The most distinctive feature of this site is a tryptophan on the target, held in a loop just before a helix that opens with a glutamate. Around that pair lie a greasy helical face, several basic residues and a glycine-containing turn. The target is a diamine N-acetyltransferase from Cytophagales, possibly a single domain of it; enzymes of this family transfer acetyl groups to small polyamines. The binder is an antibody Fv. Every structure here was predicted, and every statement about binding was inferred from those predictions; nothing was measured.

Target sequence: MEQIEIRKARIDDVPAIYDLVKELALFEKAPNEVSSSFDDFIQNGFQENPIFASNLIFFEGKLAGFALWYFRFSTWKGKRLYLEDLYIKEEFRSLGLGKMLLDETVLEAKRTQCTGMMWQVLDWNEPAIQFYSKYGVKFDAGWLNVHLDL

Starting heavy and light chains: VH: QVQLVQSGAEVKKPGASVKVSCKASGYTFTDYGINWVRQAPGQGLEWMGWILPDVGLTNYAQKVQGRVTMTADTSTSTAYMDLRSLRSDDTAVYYCARFAFDEDTDSAIGLDVWGQGTTVTVSS VL: DIVMTQTPLSLSVTPGQPASISCKSSQSLLKDIFGNLLYWYLQKPGQPPQLLIYEVSNRFSGVPDRFSGSGSGTDFTLKISRVEAEDVGIYYCMQMQGPHLTFGQGTKVEIK

Modelled complex:
């Protein structure tokens, strides 16, 4: 049996998380789009009042991927878990680790008494949409994502 | 046994429309995407688009954008591809194919089951 | 759109000999939690295409182990260790990473 471990990220894991975020940006050919710093991850995830949390997944002792989320408040639905990143390293794909990591994130939403989860998927990404559809989700099109840089 | 069965051959004149059906059986129709792929005589495969029957979301190839409509009837487990303003270079065999995903391995299996094909001939 | 370029476009192979088909993509085929979304299909004469290899290297159910796929990034290869008469047809690579699925031009494999 393969050994698979999922655990919550600790401050000691920040170098690994930062590398995975940069790896994801490199794969998408947008390495300069990562403007957050290593210190941003320390300050925002591992201090007294963190605004995000993360789980790591290991395959046979090797770090294979991560999930990163934060909470948001919906004035209509209450506390929601927003999934920012779900990523599996190339060498560990097609092993079901993405499902295991998303399942654990669903459990985290339940443990923290969220009314549900939210995230985004590109509307042309058929494999990803099919992956998420297995969770009985609703896809909500028609809202623009608006960005203002400061 | 998973099957996609398509409607029969069509002969059309330029400017007409054609609607090809693709009836699914042996699986839960709304759990899988339906892709349409055509092949002109002696040519390679050309993807036309897909529909997700559960939600009705579609994605079309740029070459046919504006002339194609893909629909699904979940009550009959049937997908449809409607191609309008036909031209002679639309003469092809049109295939439907199911997109499969294996959630146990997070594997995008791809177009695992194909219909038998529908020949559409556009000539004056 | 991602352009898929196959070489060679035609192969004539003595039965029992190996064959190798290259597929190059115009962009890298790596993405988030899925493998490389690179696929191989065989279209036998008069038949619809059939799936051989999914996500670069995984054999689809019922596909003989003489078929193998490899590659990463932009360079992918299908190998047939010993070509048999039933392997005759046109082989296509396909990608599902971009907004629009695209196929290679096809490689016709014949027995000589």
């Amino acid at each position: 049996m393969e050994q698979i471990e999922i655990r919550k990220a600790r401050i000691d894991d920040v170098p690994a998380i930062y590398d995975l975020v940069k790896e994801l940006a490199l794969f998408e050919k947008a390495p300069n789009e990562v403007s957050s710093s290593f210190d941003d991850f320390i300050q925002n995830g591992f201090q007294e009042n963190p605004i995000f949390a993360s789980n790591l997944i290991f395959f046979e002792g090797k770090l294979a991927g991560f999930a990163l989320w934060y909470f948001r408040f919906s004035t209509w639905k209450g506390k929601r878990l927003y999934l920012e990143d779900l990523y599996i390293k190339e060498e560990f794909r097609s092993l079901g680790l993405g499902k295991m990591l998303l399942d654990e994130t669903v459990l985290e939403a339940k443990r923290t008494q969220c009314t549900g989860m939210m995230w985004q998927v590109l509307d042309w990404n058929e494999p990803a949409i099919q992956f998420y559809s297995k969770y009985g989700v609703k896809f909500d099109a028609g809202w623009l994502n608006v960005h203002l840089d400061l | 046994q998973v099957q996609l069965v398509q409607s029969g051959a069509e002969v059309k004149k330029p400017g007409a429309s054609v609607k090809v059906s693709c009836k699914a059986s042996g699986y839960t129709f709304t759990d899988y995407g339906i892709n349409w792929v055509r092949q002109a005589p002696g040519q390679g495969l050309e993807w036309m688009g897909w529909i997700l029957p559960d939600v009705g979301l579609t994605n079309y190839a740029q070459k046919v954008q504006g002339r194609v409509t893909m629909t699904a009837d979940t009550s009959t487990s049937t997908a449809y591809m409607d191609l309008r303003s036909l031209r002679s270079d639309d003469t092809a065999v049109y295939y439907c194919a199911r997109f499969a995903f294996d959630e146990d391995t997070d594997s995008a299996i791809g177009l695992d089951v194909w219909g038998q094909g529908t020949t559409v001939t556009v000539s004056s | 759109d991602i352009v898929m370029t196959q070489t060679p476009l035609s192969l004539s192979v003595t039965p029992g000999q190996p064959a190798s088909i290259s597929c190059k993509s115009s962009q890298s085929l790596l993405k988030d939690i899925f493998g490389n979304l690179l696929y191989w299909y065989l279209q036998k004469p008069g038949q619809p295409p059939q799936l051989l290899i999914y996500e670069v290297s995984n054999r689809f159910s019922g596909v003989p182990d003489r078929f193998s796929g490899s590659g990463s990034g932009t360079d992918f290869t299908l190998k047939i260790s010993r070509v048999e008469a039933e392997d005759v047809g046109i082989y296509y690579c396909m990608q599902m990473q971009g907004p629009h699925l695209t196929f290679g031009q096809g490689t016709k494999v014949e027995i000589k």

Numbering runs sequentially along each chain. The tryptophan is W124 and the glutamate E126. In the starting model, the heavy chain covered the helix from E126 to K134 and, through D106, the turn at L97, G98 and K99. The light chain covered R93, the strand L86 to I88, and F27. This design was the first baseline.

Trial 1 combined heavy G33->A, heavy F99->N and light G35->Y. Heavy F99, in CDR-H3, had packed on the target's E126, P127 and Q130, while the two glycines made only slight contact. The trio was predicted to diminish binding sharply, and the baseline stood. N99 kept E126 and gained a backbone H-bond to Q130, but its packing on P127 and Q130 was gone. The likely reason is that a small polar side chain replaced an aromatic ring on a greasy patch.

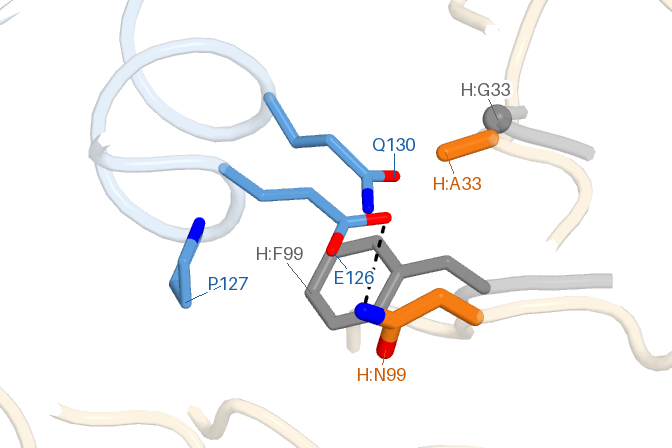
Heavy F99->N and G33->A near the target's E126, P127 and Q130, with old side chains gray, new ones orange and target residues blue. In every panel, a dashed line is a polar contact in that particular model; the text follows the consensus of the predictions, so the two can differ.

Trial 2 brought together heavy D31->F, light D32->L and light I33->P. Heavy D31 had made a backbone H-bond to the target's K134, and light D32 one to R93. Light I33, in CDR-L1, had packed on L86, Y87, I88 and F131. Predicted affinity decreased sharply, so none of the three was kept. The model no longer placed these residues reliably, which leaves no new contacts to read. Proline's rigid ring within CDR-L1 is one plausible cause, though the trial cannot isolate it.

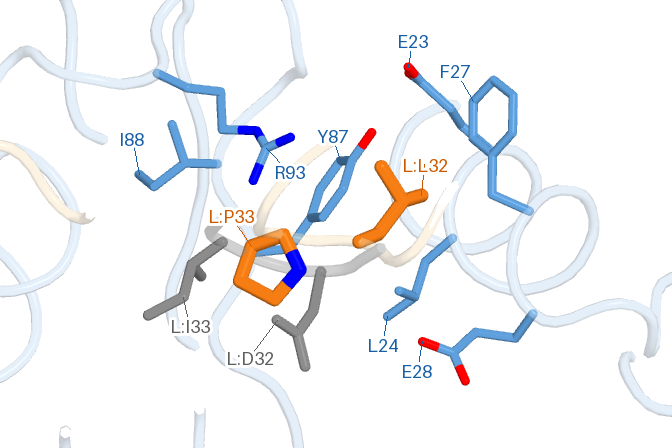
Light D32->L and I33->P beside the target's L24, E28, Y87, I88 and R93.

Trial 3 joined heavy Y32->L, light D32->S and light F34->L. Heavy Y32 had only grazed Q130. Light F34, in CDR-L1, had packed on the target's P127, A128 and F131, with a backbone H-bond to R93. Together the mutations were predicted to diminish binding, and the baseline did not change. S32 and L34 both kept their backbone H-bonds to R93, but L34 packed only on P127. Losing the broad aromatic ring probably cost contact with the helix.

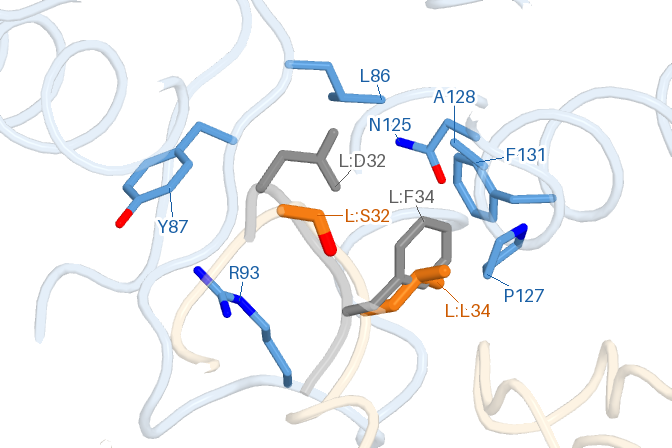
Light D32->S and F34->L near the target's R93, P127, A128 and F131.

Trial 4 paired heavy F101->L with light M96->I and light L101->H. Heavy F101, in CDR-H3, had packed on Q130 and F131. Light M96 had lightly met E126 and P127, and light L101 had no steady partner. This set was predicted to boost binding, and all three mutations entered the baseline. Heavy L101 now packed on P127 and F131, light I96 packed on P127, and light H101 formed an H-bond to E126. A polar side chain beside that acid may have helped, but the three effects were not separated.

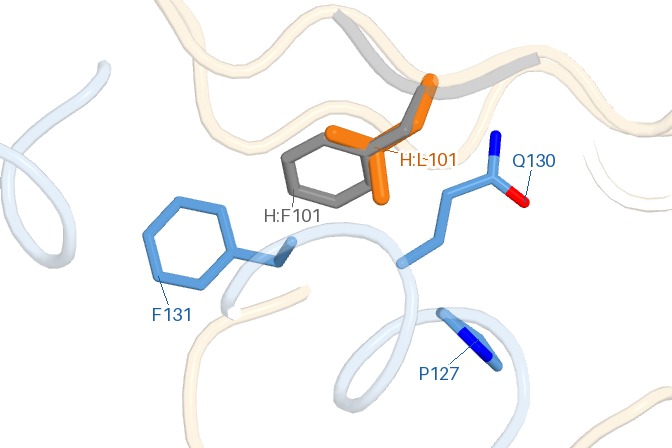
Heavy F101->L against the target's P127, Q130 and F131.

Trial 5 changed only the light chain: Q27->D, L30->V and Q97->I. Q27 had H-bonded to and packed on the target's K29, L30 had packed on F27 and E90, and Q97 had brushed W124. Predicted affinity was essentially unchanged, and the mutations were set aside. D27 formed a salt bridge with K29, while V30 and I97 kept the contacts of their predecessors. With every partner retained, a flat result is unsurprising.

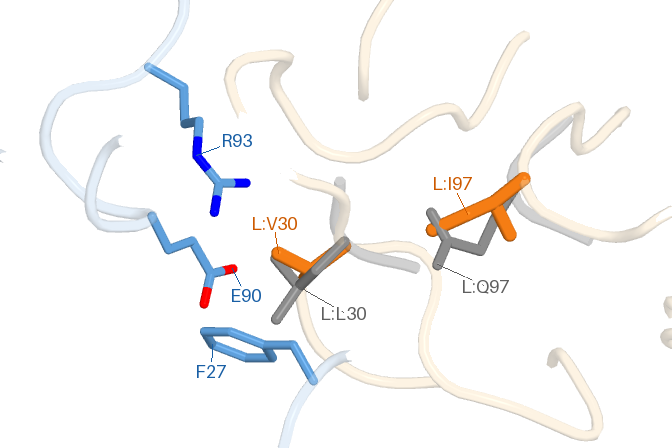
Light L30->V and Q97->I, with the target's F27, E90 and R93.

Trial 6 held heavy D54->K, light K31->S and light Q97->A. Heavy D54, in CDR-H2, had touched nothing steadily; light K31 had made a backbone H-bond to R93, and light Q97 had skimmed W124. Binding was predicted to improve, and the three mutations joined the baseline. The K54 side chain now H-bonded to the backbone of S133, S31 kept the bond to R93, and A97 still only skimmed W124. Removing a positive side chain near the basic R93 may have contributed, though no mutation was tested alone.

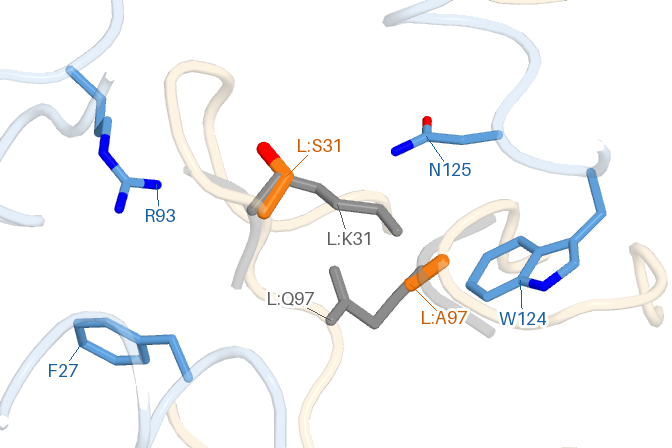
Light K31->S and Q97->A near the target's F27, R93 and W124.

Trial 7 put heavy L57->F with heavy A100->P and light E55->D. Heavy L57, in CDR-H2, had packed on the target's F139, heavy A100 had grazed Q130, and light E55 had H-bonded to S94. Predicted affinity decreased, and the baseline was retained. F57 reached I129 as well as F139, and D55 still bonded S94. Yet heavy W50 lost I129 and heavy N59 lost W124, so the larger ring may have disturbed its neighbors.

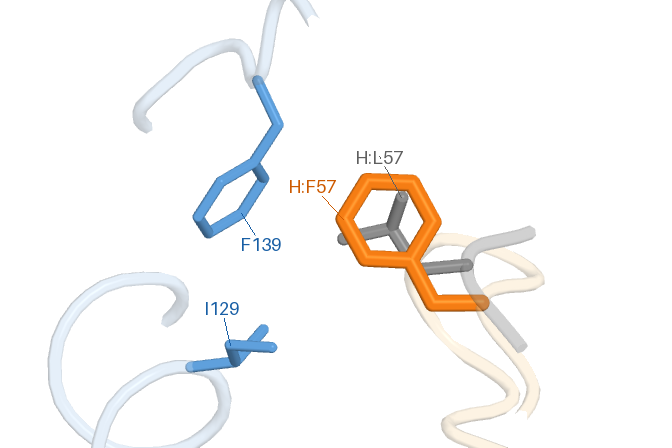
Heavy L57->F facing the target's I129 and F139.

Trial 8 combined heavy Y32->L, light F34->W and light G98->Y. Light F34 still packed on P127, A128 and F131; heavy Y32 and light G98 made only passing contact, with Q130 and W124 respectively. The set was predicted to diminish binding and was dropped. W34 kept every contact of F34, and Y98 packed on the target's K29. Elsewhere, heavy A108 lost P127 and light I33 lost the target's G98. The contacts do not settle which mutation was responsible.

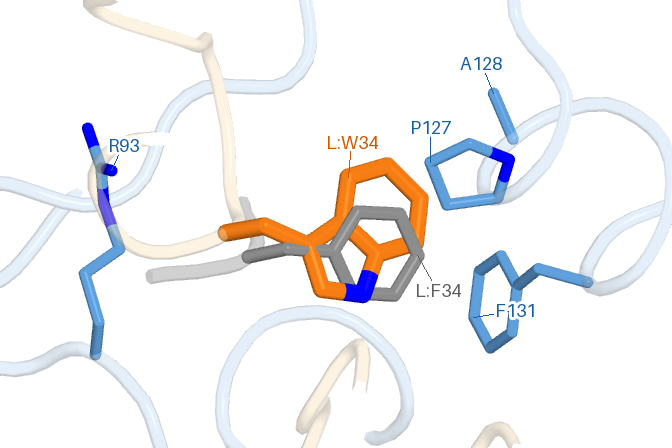
Light F34->W among the target's R93, P127, A128 and F131.

Trial 9 carried heavy N35->Y, heavy L52->F and light F34->G. Heavy N35, in CDR-H1, had H-bonded to E126, heavy L52 had lightly met I129, Q130 and S133, and light F34 had its usual three helix contacts. The combination was predicted to diminish binding sharply; the baseline remained. Y35 kept E126 and F52 packed firmly on its three partners, but G34 retained only the backbone H-bond to R93. Having no side chain there to cover the helix is the likeliest weakness.

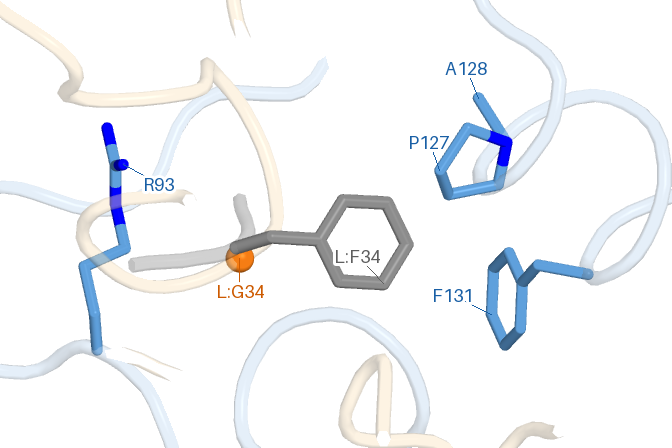
Light F34->G, with the target's R93, P127, A128 and F131.

Trial 10 tested heavy D31->G, light F34->L and light H101->Y together. Heavy D31 now made its backbone H-bond to Q130, light F34 packed on the helix as before, and light H101 H-bonded to E126. Predicted affinity fell sharply, and nothing was carried forward. Y101 preserved the bond to E126, but G31 only grazed Q130 and L34 again packed on P127 alone. The smaller, nonaromatic side chain at light 34 may explain part of the loss.

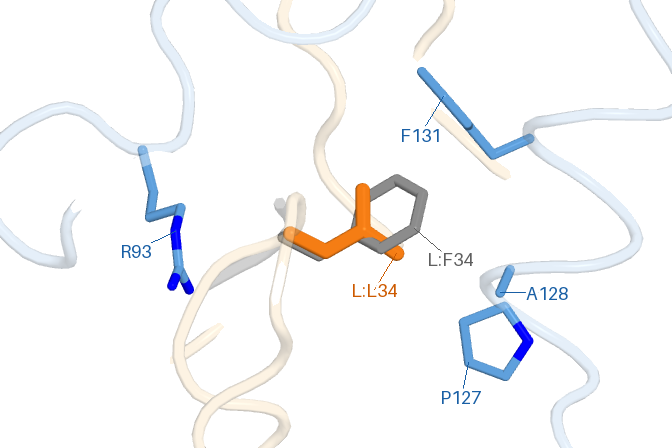
Light F34->L beside the target's R93, P127, A128 and F131.

Trial 11 included heavy N35->R, heavy V55->F and light G98->F. Heavy N35 had H-bonded to E126, heavy V55 had packed on F139, and light G98 had merely approached W124. Binding was predicted to weaken, and the baseline stayed in place. R35 formed a salt bridge with E126, F55 added S133 to F139, and F98 packed on K29. However, light H101 lost its bond to E126, so the new charge pair may simply have replaced another useful contact.

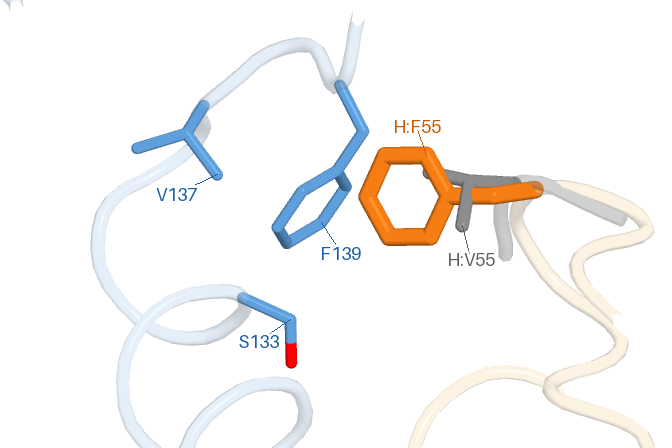
Heavy V55->F near the target's S133, V137 and F139.

Trial 12 united heavy D31->R, heavy T105->L and light F34->I. Heavy D31 had made a backbone H-bond to Q130, heavy T105 a backbone-to-backbone H-bond with the target's G96, and light F34 had packed on P127, A128 and F131. The result was a sharp predicted loss of affinity, and all three were discarded. R31 sat near K134, L105 only grazed the S94 to G96 loop, and I34 held P127 but not A128 or F131. Placing like charges together at K134 was probably unfavorable.

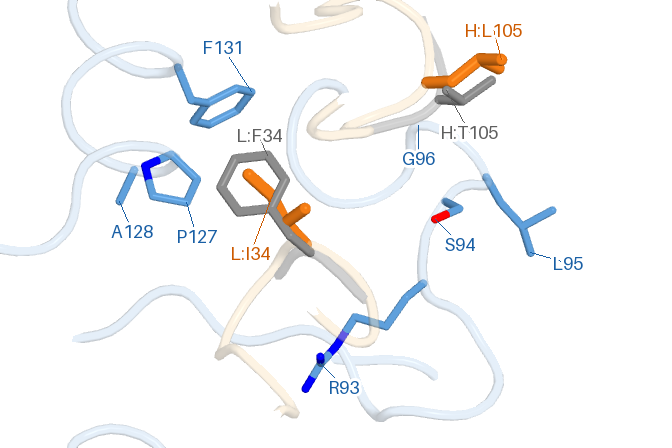
Light F34->I and heavy T105->L around the target's R93, L95, G96, P127 and F131.

Trial 13 comprised heavy W50->E, heavy A108->F and light Q27->D. Heavy W50, in CDR-H2, had packed on W124, E126 and I129; heavy A108 had packed on P127, and light Q27 on K29. The trio was predicted to diminish binding sharply, leaving the baseline as it was. E50 touched only E126, F108 moved to Q130, and D27 made a salt bridge with K29. An acid facing the acidic E126, where an aromatic ring had been, is the plainest suspect.

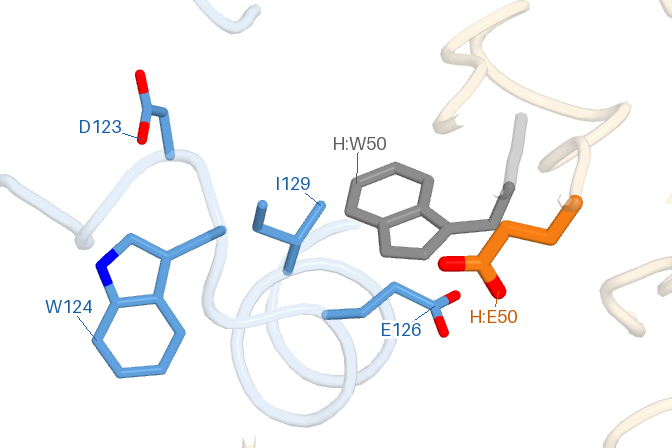
Heavy W50->E close to the target's W124, E126 and I129.

Trial 14 changed only the heavy chain: D31->V, Y32->F and F99->P. D31 had its backbone H-bond to Q130, Y32 grazed the same residue, and F99 packed on E126, P127 and Q130 with a backbone H-bond to Q130. Predicted affinity decreased, and the baseline was kept. P99 saved the backbone bond and E126 but lost packing on P127 and Q130; V31 and F32 made only light contact. As an inference, proline could not replace the reach of the aromatic ring.

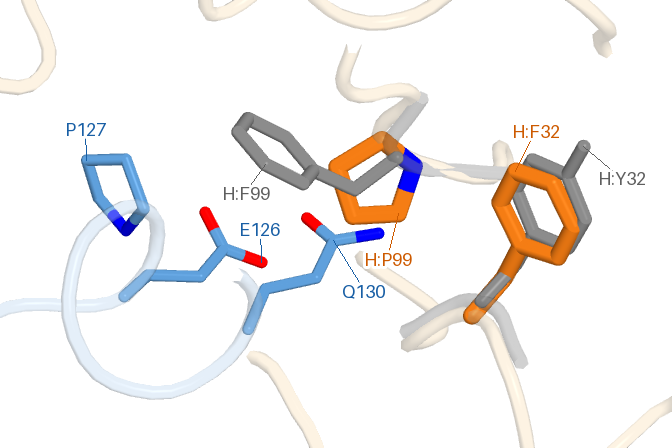
Heavy F99->P and Y32->F near the target's E126, P127 and Q130.

Trial 15 altered CDR-L1 alone, with light L30->G, D32->L and N36->T. L30 had packed on F27 and E90, and N36 had barely met E90. D32 had packed on L24 and bonded through its backbone to I88 and R93, but its acid lay near the target's E28. The set was predicted to boost binding, and all three mutations were adopted. L32 packed on L24, E28 and Y87 and kept I88, T36 H-bonded to E90, and G30 just touched F27. Relief of the like-charge clash with E28 is a reasonable explanation.

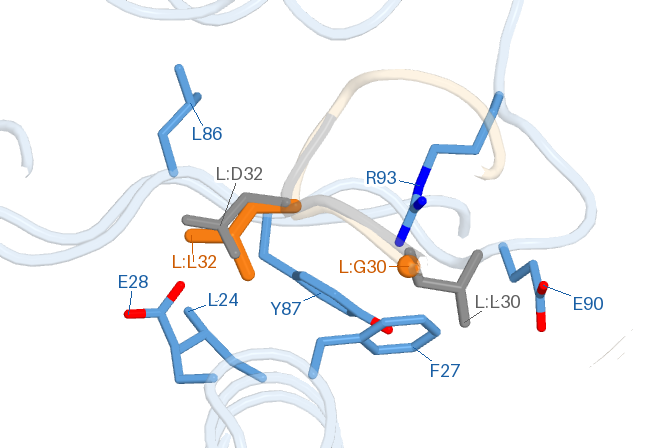
Light D32->L and L30->G near the target's L24, F27, E28, Y87 and E90.

Trial 16 set heavy L52->F beside heavy K54->N and light L32->N. Heavy L52 had packed on Q130, the heavy K54 side chain had bonded to the backbone of S133, and light L32 had packed on L24, E28 and Y87. Predicted affinity was about the same, so the baseline was not replaced. F52 packed on I129, Q130 and S133, N54 touched nothing steadily, and the N32 side chain bonded to the backbone of L86. Gains and losses may have cancelled.

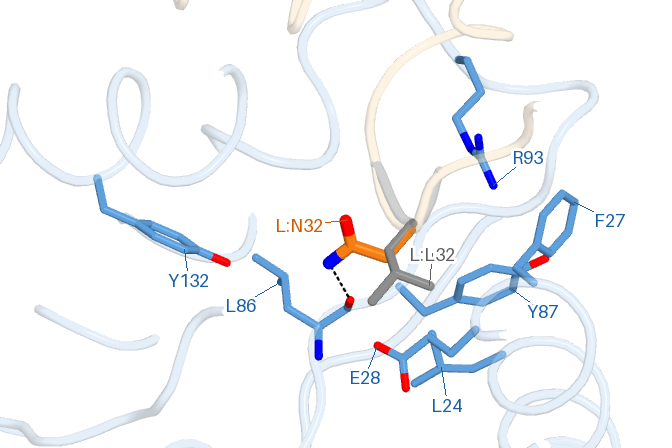
Light L32->N beside the target's L24, E28, L86 and Y87.

Trial 17 grouped heavy L57->W, light I33->Y and light F34->L. Heavy L57 had packed on F139, light I33 on L86, I88, F131 and the target's G98, and light F34 on P127, A128 and F131. Binding was predicted to drop sharply, and the mutations were rejected. W57 added I129 and A141, and Y33 gained Y132 but lost G98. L34 kept only P127, and heavy V55 lost F139. Added bulk at heavy 57 may have pushed V55 aside.

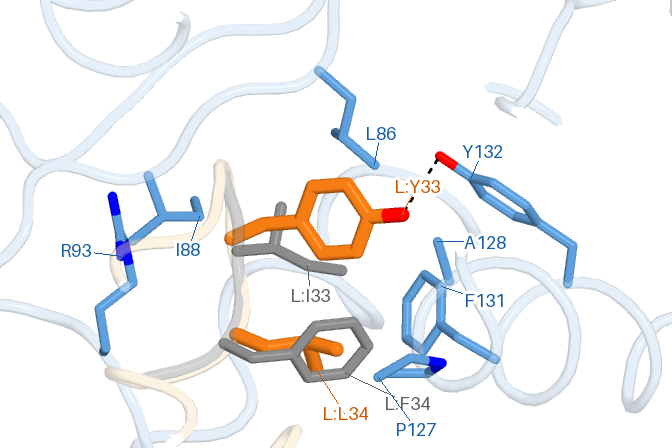
Light I33->Y and F34->L near the target's L86, I88, P127, F131 and Y132.

The best design was therefore the one from trial 15, carrying the nine mutations of trials 4, 6 and 15. It was predicted to bind far better than the starting antibody.

Final heavy and light chains: VH: QVQLVQSGAEVKKPGASVKVSCKASGYTFTDYGINWVRQAPGQGLEWMGWILPKVGLTNYAQKVQGRVTMTADTSTSTAYMDLRSLRSDDTAVYYCARFALDEDTDSAIGLDVWGQGTTVTVSS VL: DIVMTQTPLSLSVTPGQPASISCKSSQSLGSLIFGTLLYWYLQKPGQPPQLLIYEVSNRFSGVPDRFSGSGSGTDFTLKISRVEAEDVGIYYCMQIAGPHHTFGQGTKVEIK

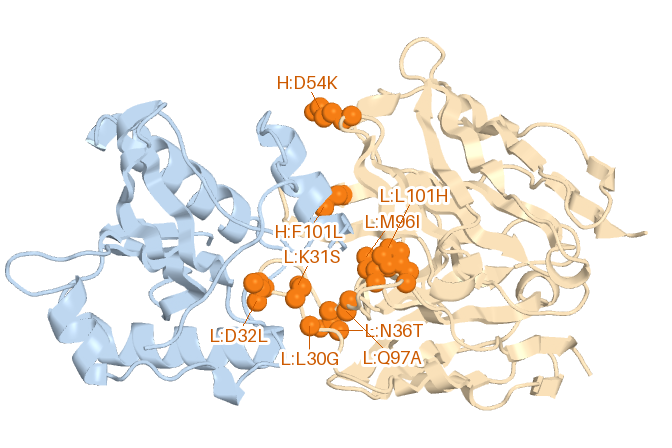
The whole final complex, with the target pale blue, the binder pale orange and the side chains changed from the start shown as orange spheres.

For this target, the predictions favor aromatic side chains at three positions: heavy W50 over W124, E126 and I129, heavy F99 over E126, P127 and Q130, and light F34 over P127, A128 and F131. Every replacement tried at these positions came in a losing set, though always with other mutations. Even tryptophan at light 34 lost, despite keeping the contacts, so phenylalanine is the safer choice.

Around E126, they favor small polar partners: heavy N35 and light H101. An acid at heavy 50 is best avoided, and an added salt bridge or a larger polar ring did not rescue the sets that contained them. Near K134, the predictions favor keeping heavy D31, since four different replacements all appeared in losing sets. At F139, medium aliphatic side chains, heavy V55 and L57, look preferable to larger rings.

On the light chain, I33 suits the greasy strand and F131; proline and tyrosine there both accompanied sharp losses. Position 32 is best kept free of an acid facing E28, and leucine and asparagine seemed about equally acceptable within their sets. Light G98 is best left small. Some positions look forgiving: heavy 52 took phenylalanine and heavy 54 took asparagine in a set with no predicted change, and light Q27 could become aspartate in another. Because mutations were always tested in groups, these preferences are leads to isolate one by one, not settled rules.